The HPr family phosphocarrier protein from Opitutaceae poses a problem of mixed chemistry. The site considered here, built mostly from helices and loops, sets greasy side chains among polar and charged ones. Covering the greasy parts is favorable, but any polar group buried along the way loses its water and needs a new partner.

Target sequence: MKTKIVRVPWPQGLHLLPAATIVRAAQRFRSSIHVRVGSRMSEATSILGLVVLCATLNTEVRIEIQGEDEREALHAVAACFESDPSTRP

The starting design is a helical minibinder of 94 residues: SKGKLFDIAIKFLVAADKAKSKKEMRKALKKSVEEAKKNVNGEDDEEELEKIEEQHEIFKKFVEEKFPDDPGMKYFLKIFEEFVEEVKKIVKSQ

Predicted structure:
Amino acid sequence: MKTKIVRVPWPQGLHLLPAATIVRAAQRFRSSIHVRVGSRMSEATSILGLVVLCATLNTEVRIEIQGEDEREALHAVAACFESDPSTRP
Amino acid sequence: SKGKLFDIAIKFLVAADKAKSKKEMRKALKKSVEEAKKNVNGEDDEEELEKIEEQHEIFKKFVEEKFPDDPGMKYFLKIFEEFVEEVKKIVKSQ
Repeated sequence: MKTKIVRVPWPQGLHLLPAATIVRAAQRFRSSIHVRVGSRMSEATSILGLVVLCATLNTEVRIEIQGEDEREALHAVAACFESDPSTRP
Repeated sequence: SKGKLFDIAIKFLVAADKAKSKKEMRKALKKSVEEAKKNVNGEDDEEELEKIEEQHEIFKKFVEEKFPDDPGMKYFLKIFEEFVEEVKKIVKSQ
């Protein structure tokens, strides 16, 4: 199991567009991937589960990953928090 | 061909969220239903539909708990419900 804390970089928070980016990244892996904000948690493959976490700008988010490809999955999902989803190719 | 229905649902939700009017939301709905019709594959459509239905349940509970009197959120939920029902019809007609 691997965990990492990232911060929400988007002025509008974890809204549908960045959530879609996270889901698409997470879908590539076989690992179980969860995203936690305080006591609330969602599967990283659930677009509306991510949105309803209501993570605002600079909110700390815990990524929790367990599985055979957890290292690669952590890299891919954490990278989503370092980019503007509106400008990604 | 591979199952695309969940990806179509994701694109639909993003488009509906960006819509600035009920007319634009309905346009996104119509476009997404047509895309779903073109992309059923007869293999994993039921599994994809189950993923979409799970999203609908999550959002419905969220709206009912946090925004029970918000007409914009209620309308978005209504449009999402219509999308789910149309995709269900498409999958069951296979």

All structures are computed, and each effect comes from comparing predicted interfaces, with nothing measured. Every mutant is made from the best design so far, called the working design, and judged against it. At the outset, the prediction cannot place the binder on the target with confidence.

## Mutant 1: F62Q

With F62Q, the modelled complex seems more loosely bound. The swap replaces an aromatic ring on the binder's helix 3 with a polar amide. Neither version docks reliably, so there are no contacts to explain the difference, and the starting design stays.

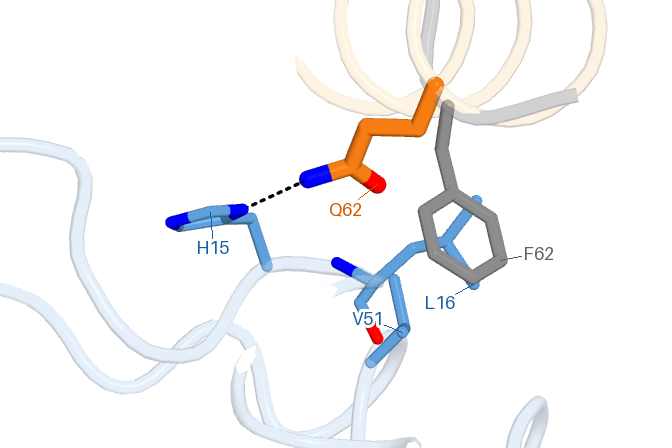
F62Q near target H15, L16 and V51, with the old binder laid onto the new pose; in the close-ups the old side chain is gray, the new one orange and the target's residues blue. Throughout, dashed lines are the polar contacts of just the one model drawn; the text counts only contacts that most of the models share.

## Mutant 2: F6E

Bearing F6E, the binder is predicted to bind the target less strongly. A large hydrophobic residue on helix 1 becomes an acid that is costly to bury. The placement is still uncertain, so no particular contact can be blamed. The swap is dropped.

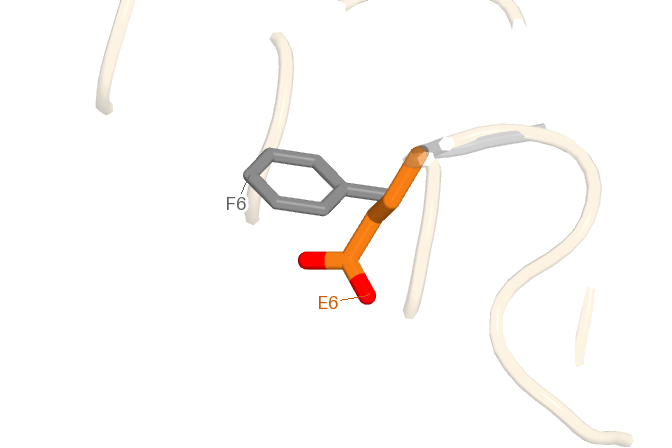
F6E, with the old binder laid onto the new pose and no target residue close enough to be drawn.

## Mutant 3: D7N+Q55D

Applied to the working design, D7N+Q55D favors binding in the prediction, and a well-defined pose appears. On helix 3, the binder's new D55 hydrogen-bonds to target S46 and rests against L48. On helix 1, N7 only brushes target R24 and Q27.

A short carboxylate is a good acceptor for a serine hydroxyl, so D55 may help fix the binder's position. The swaps arrive together, however, and neither can take the credit alone. Both are carried forward in the new working design.

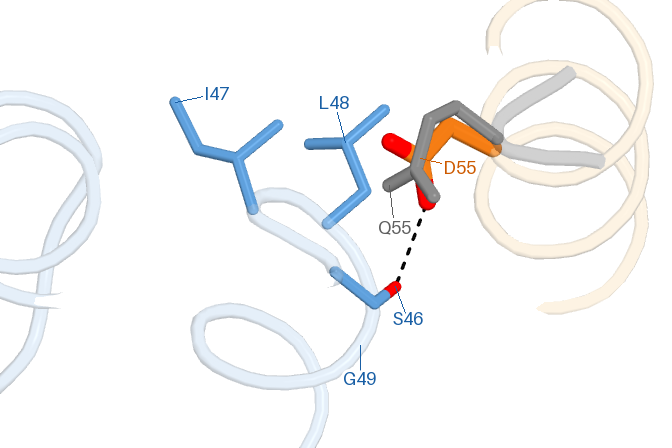
Q55D beside target S46, I47, L48 and G49.

## Mutant 4: I10L+I58V

I10L+I58V likely makes a far poorer binder than the working design. Before the swaps, the binder's I10 sits against target A20, V23 and I47, and its I58 against target V52. Afterwards the binder has no dependable placement.

Leucine moves the side-chain branch, and valine is one carbon shorter than isoleucine. Both remain hydrophobic, which suggests that shape matters at one or both positions. Both isoleucines stay.

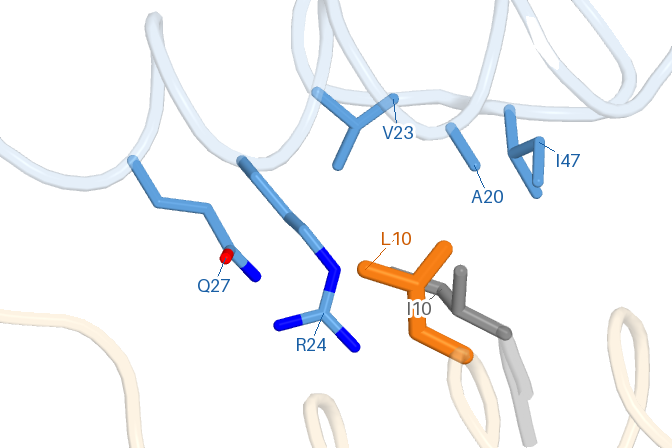
I10L among target A20, V23, R24, Q27 and I47.

## Mutant 5: K66F

When K66F is introduced, the predicted complex is much weaker, and the docking becomes uncertain. The binder's K66, on helix 3, has no lasting contact with the target, so the contacts do not explain why trading its charge for a ring costs so much. The swap is not kept.

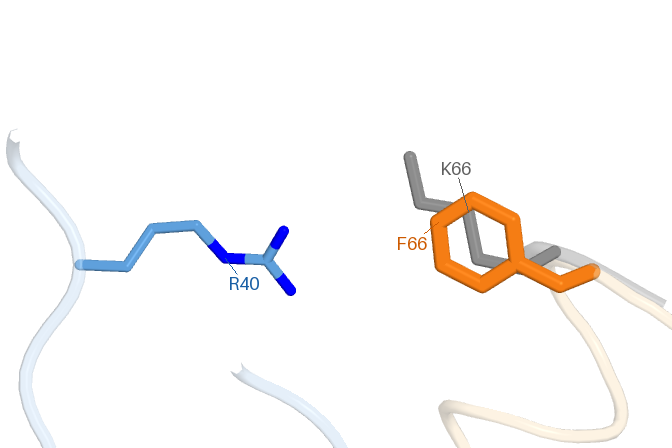
K66F near target R40.

## Mutant 6: K66D

The K66D variant shows far poorer predicted binding and also loses the defined pose. Again there is no steady contact to break. Since both a ring and an acid do badly here, the lysine may act indirectly, perhaps through helix stability or the binder's charge balance. K66 remains.

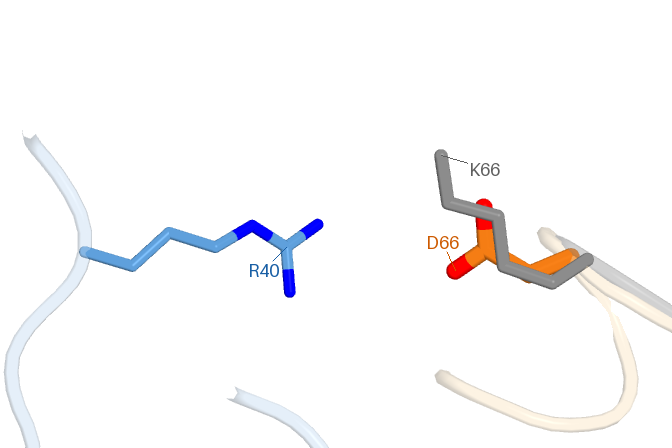
K66D near target R40, with the variant laid onto the earlier design's pose.

## Mutant 7: F62I

With F62I, the computed complex seems far more loosely bound. In the working design, the binder's F62 lies against target V52 and C54, whereas the mutant cannot be placed reliably. Isoleucine is hydrophobic too, but probably lacks the reach and flat face needed to cover these residues. Together with F62Q, this points to a preference for the ring, which stays.

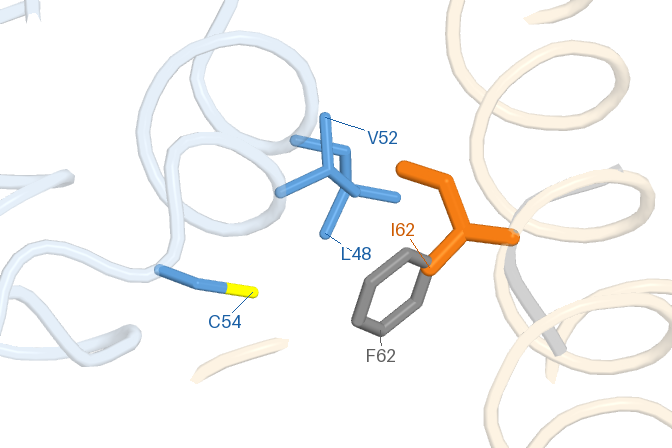
F62I near target L48, V52 and C54, with the variant laid onto the earlier design's pose.

## Mutant 8: F80L

Carrying F80L, the binder is expected to bind less strongly. Its F80 reaches from helix 4 to target L48, and with leucine there the pose is no longer well defined. The smaller side chain plausibly covers L48 less fully, a loss that this version of the interface seems unable to absorb. The working design is unchanged.

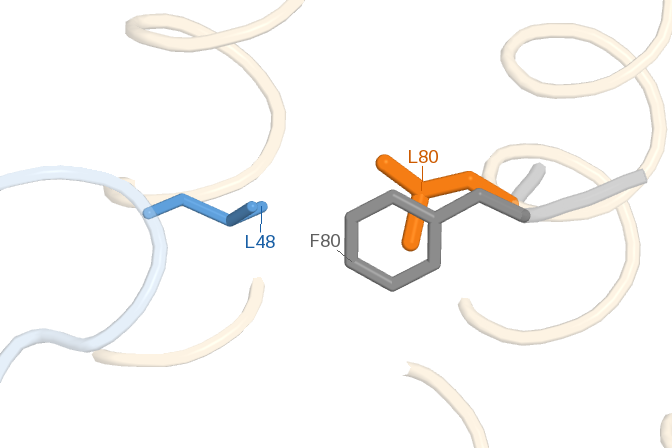
F80L beside target L48.

## Mutant 9: F76E

Made in the working design, F76E is predicted to disfavor binding. The binder's F76, also on helix 4, only grazes target L16, yet the glutamate version has no settled placement. A charge is a poor neighbor for leucine, and the ring may also support the binder's own helical packing. F76 is retained.

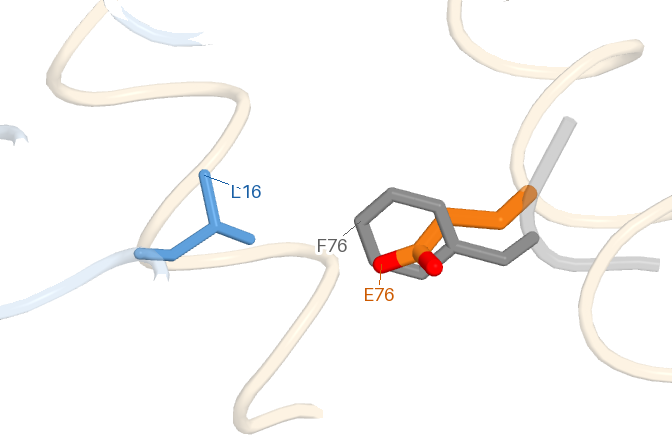
F76E beside target L16.

## Mutant 10: D55L

D55L likely gives a much poorer binder than the working design. The binder's D55 hydrogen-bonds to target S46 while touching L48, and with leucine the docking becomes unreliable. Leucine is similar in size and could in principle suit L48, but its side chain cannot accept a hydrogen bond. This single swap suggests that the polar interaction is what counts, and D55 stays.

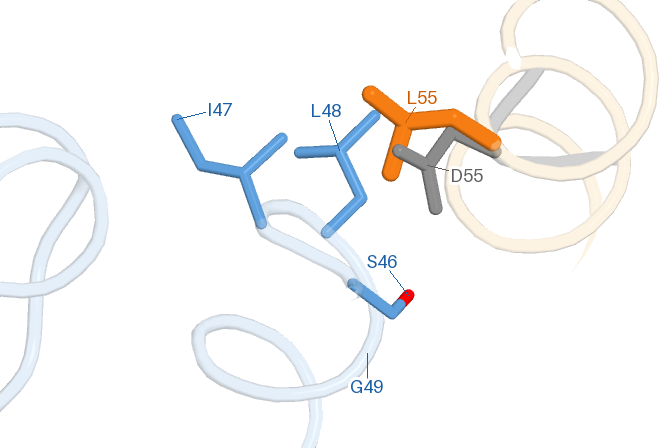
D55L near target S46, I47, L48 and G49, with the variant laid onto the earlier design's pose.

## Mutant 11: I10V+D55Y

Once I10V+D55Y is introduced, the modelled complex is far weaker, with no trustworthy pose. Valine offers less bulk to target A20, V23 and I47 than the binder's I10 does. Tyrosine can hydrogen-bond, but its hydroxyl lies much farther from the backbone than the D55 carboxylate that meets target S46. Either swap could be responsible, and neither is kept.

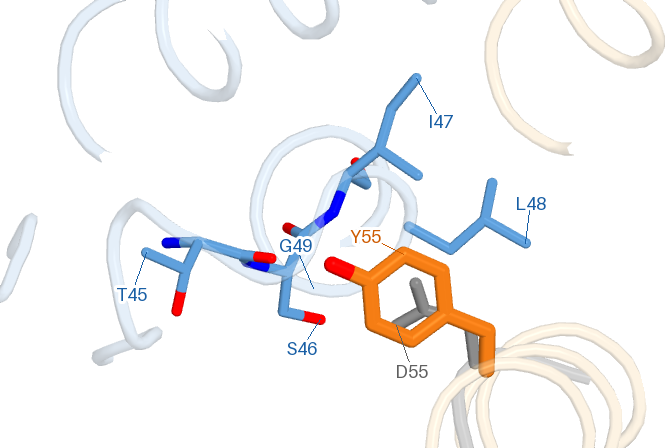
D55Y near target T45, S46, I47, L48 and G49, with the variant laid onto the earlier design's pose.

## Mutant 12: F62R+F80M

The F62R+F80M variant shows much poorer computed binding, and its position on the target is unresolved. It gives up the ring that meets target V52 and C54 along with the one that meets L48. A charged arginine seems ill suited to the first patch, and a flexible methionine may fill the second less well. Their shares cannot be separated, and both phenylalanines stay.

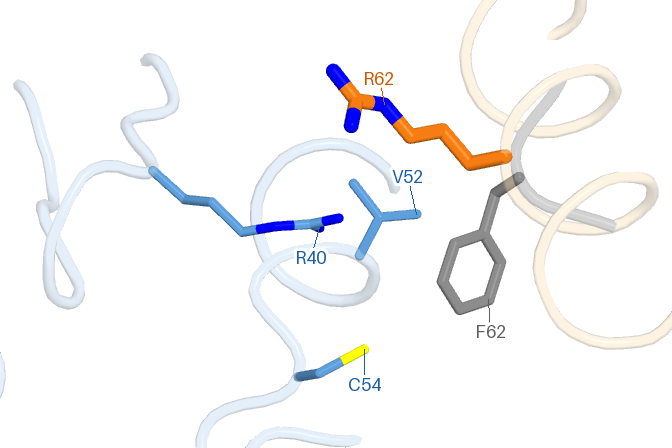
F62R near target R40, V52 and C54, with the variant laid onto the earlier design's pose.

## Mutant 13: F6Y

With F6Y, the predicted complex seems far more tightly bound. The binder's F6 makes only glancing contact with target V23, Q27 and T45. Tyrosine keeps the ring and adds a hydroxyl, which hydrogen-bonds to the backbone of target T45 and I47.

Other contacts appear as well. The binder's K51 hydrogen-bonds to target T45, D55 gains a bond to the backbone of L48, and F76 settles against L16. The hydroxyl can both donate and accept, and probably anchors this stretch of backbone so that the rest of the binder seats better. The poor showing of F6E suggests that polarity alone is not enough without the ring to position it. F6Y joins the working design.

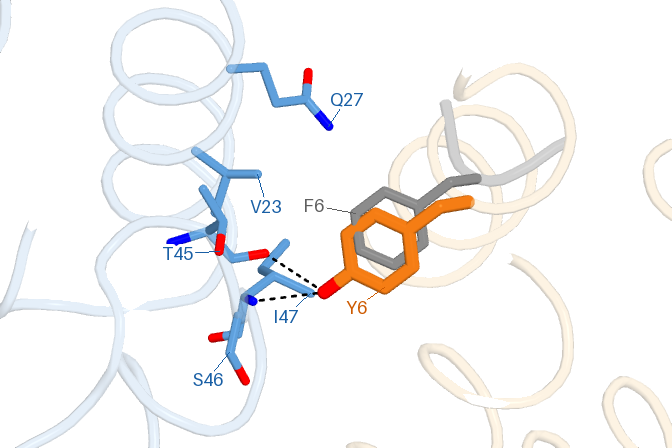
F6Y among target V23, Q27, T45, S46 and I47.

## Mutant 14: K11E+D55S

Bearing K11E+D55S, the binder is predicted to bind far less strongly. On helix 1, the binder's K11 only skims target R24, while E11 forms a salt bridge with it. However, S55 loses the hydrogen bonds that D55 makes to target S46 and the L48 backbone, keeping just a faint touch on L48. The binder's K51 also loses its hold on target T45.

Serine is probably too short to stand in for aspartate, and that damage may outweigh the new charge pair, though neither swap is tested alone. Both are dropped.

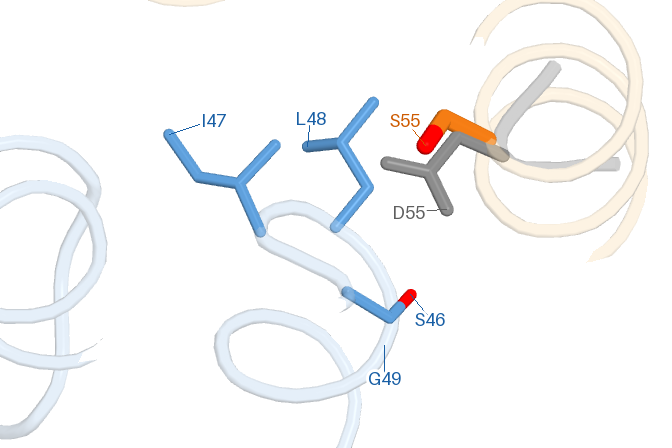
D55S beside target S46, I47, L48 and G49.

## Mutant 15: L13I+V14Y

Applied to the working design, L13I+V14Y strongly disfavors modelled binding. The binder's I13 still meets target L16 and L48, as L13 does. V14 lightly touches target L16, L17 and A20, but the larger Y14 grazes only L17.

Elsewhere, the binder's I10 loses target A20, F76 loses L16, and D55 loses its bond to the L48 backbone. The added bulk or altered branching may shift helix 1 enough to unseat these contacts. Neither swap is carried forward.

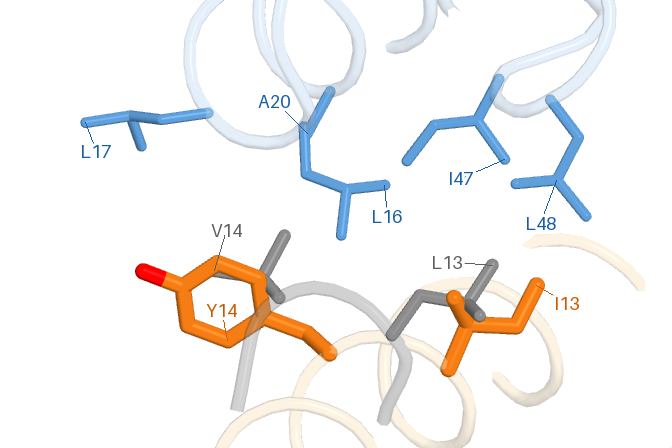
L13I+V14Y near target L16, L17, A20, I47 and L48.

## Mutant 16: K11D

K11D likely makes a better binder than the working design. The lysine places a positive charge near target R24 and hardly contacts it, whereas aspartate forms a salt bridge. Turning a probable repulsion into an attraction is a reasonable explanation. It also hints that D55S was the costly half of K11E+D55S, although glutamate and aspartate need not behave alike. K11D enters the working design.

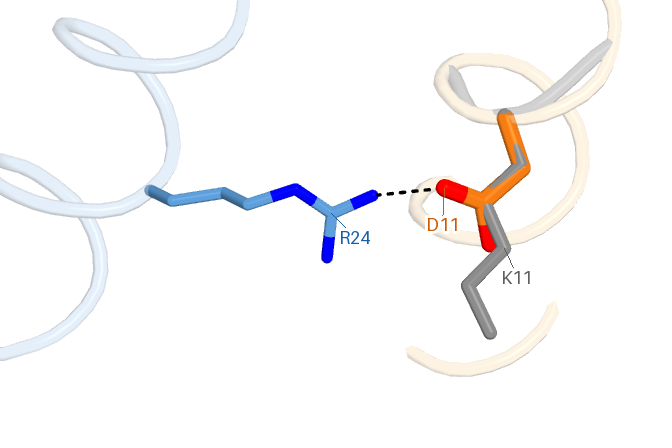
K11D beside target R24.

## Mutant 17: D55L+F62D

When D55L+F62D is introduced, the computed complex is much weaker, and the binder adopts a different pose. Its L55 lies against target I47, without the hydrogen bonds that D55 makes to S46 and L48. D62 leaves the V52 and C54 patch covered by F62, instead touching target H15 and hydrogen-bonding to the L16 backbone.

The pair puts a greasy group at a polar spot and a charge at a greasy one, which probably undermines the original arrangement. The new contacts evidently do not compensate, and the swaps are discarded.

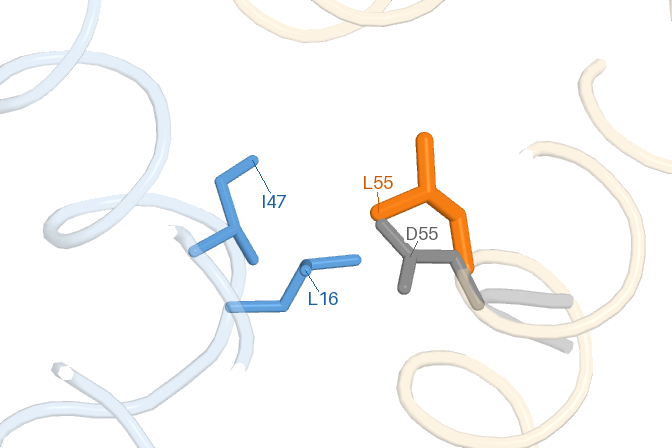
D55L near target L16 and I47, with the old binder laid onto the new pose.

## Mutant 18: F80L

The F80L variant, made in the current working design, shows essentially unchanged predicted binding. Leucine only brushes target L48, where phenylalanine sits firmly. The binder's F76 loses its contact with target L16, while D55 gains close contact with S46.

The same swap was unfavorable before F6Y and K11D were added, so the extra polar anchoring may make the interface more forgiving. With no gain on offer, F80 stays.

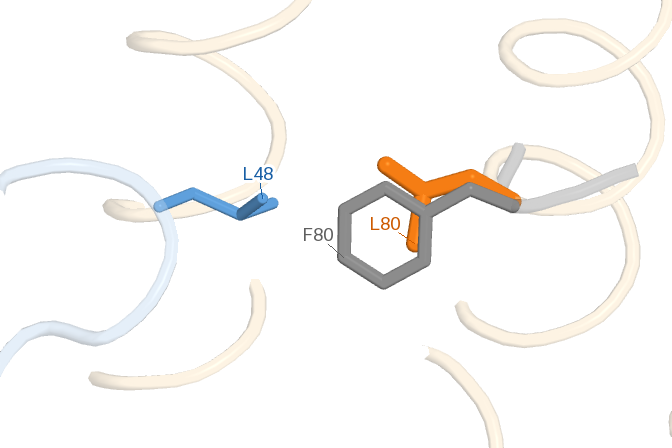
F80L beside target L48, in the design carrying Y6 and D11.

## The resulting design

The best design overall is mutant 16, which carries F6Y+D7N+K11D+Q55D. It has a confidently modelled interface and is predicted to bind far better than the start.

Final sequence: SKGKLYNIAIDFLVAADKAKSKKEMRKALKKSVEEAKKNVNGEDDEEELEKIEEDHEIFKKFVEEKFPDDPGMKYFLKIFEEFVEEVKKIVKSQ

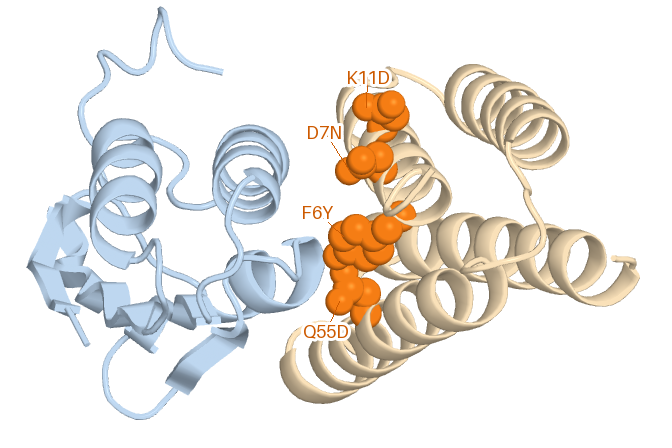
The whole final complex, with the target in pale blue, the binder in pale orange and the side chains that differ from the start as orange spheres.

## What the target wants

The predictions favor a binder that gives polar partners to the target's stretch from T45 to L48. Tyrosine at binder position 6 reaches the backbone of T45 and I47, aspartate at 55 bonds to S46 and the L48 backbone, and K51 engages T45. Nearby, an acid at binder position 11 pairs with target R24, and N7 hydrogen-bonds to Q27.

The rest of the favored interface is mostly close-fitting hydrophobic contact. The binder's I10 covers target A20, V23 and I47, its I58 meets G49 and V52, and its F62 spans V52 and C54. Target L48 is surrounded by binder L13, F59 and F80, while target L16 is met by binder L13, D17 and F76. Position 80 tolerates leucine in the final design.

The predictions argue against replacing D55 or F62, placing an acid at binder position 6 or 76, or leaving a lysine opposite target R24. Swaps at 10, 13, 14 and 58 also call for caution, though they are tested only in pairs. K66 is best left in place, even though it has no steady contact with the target.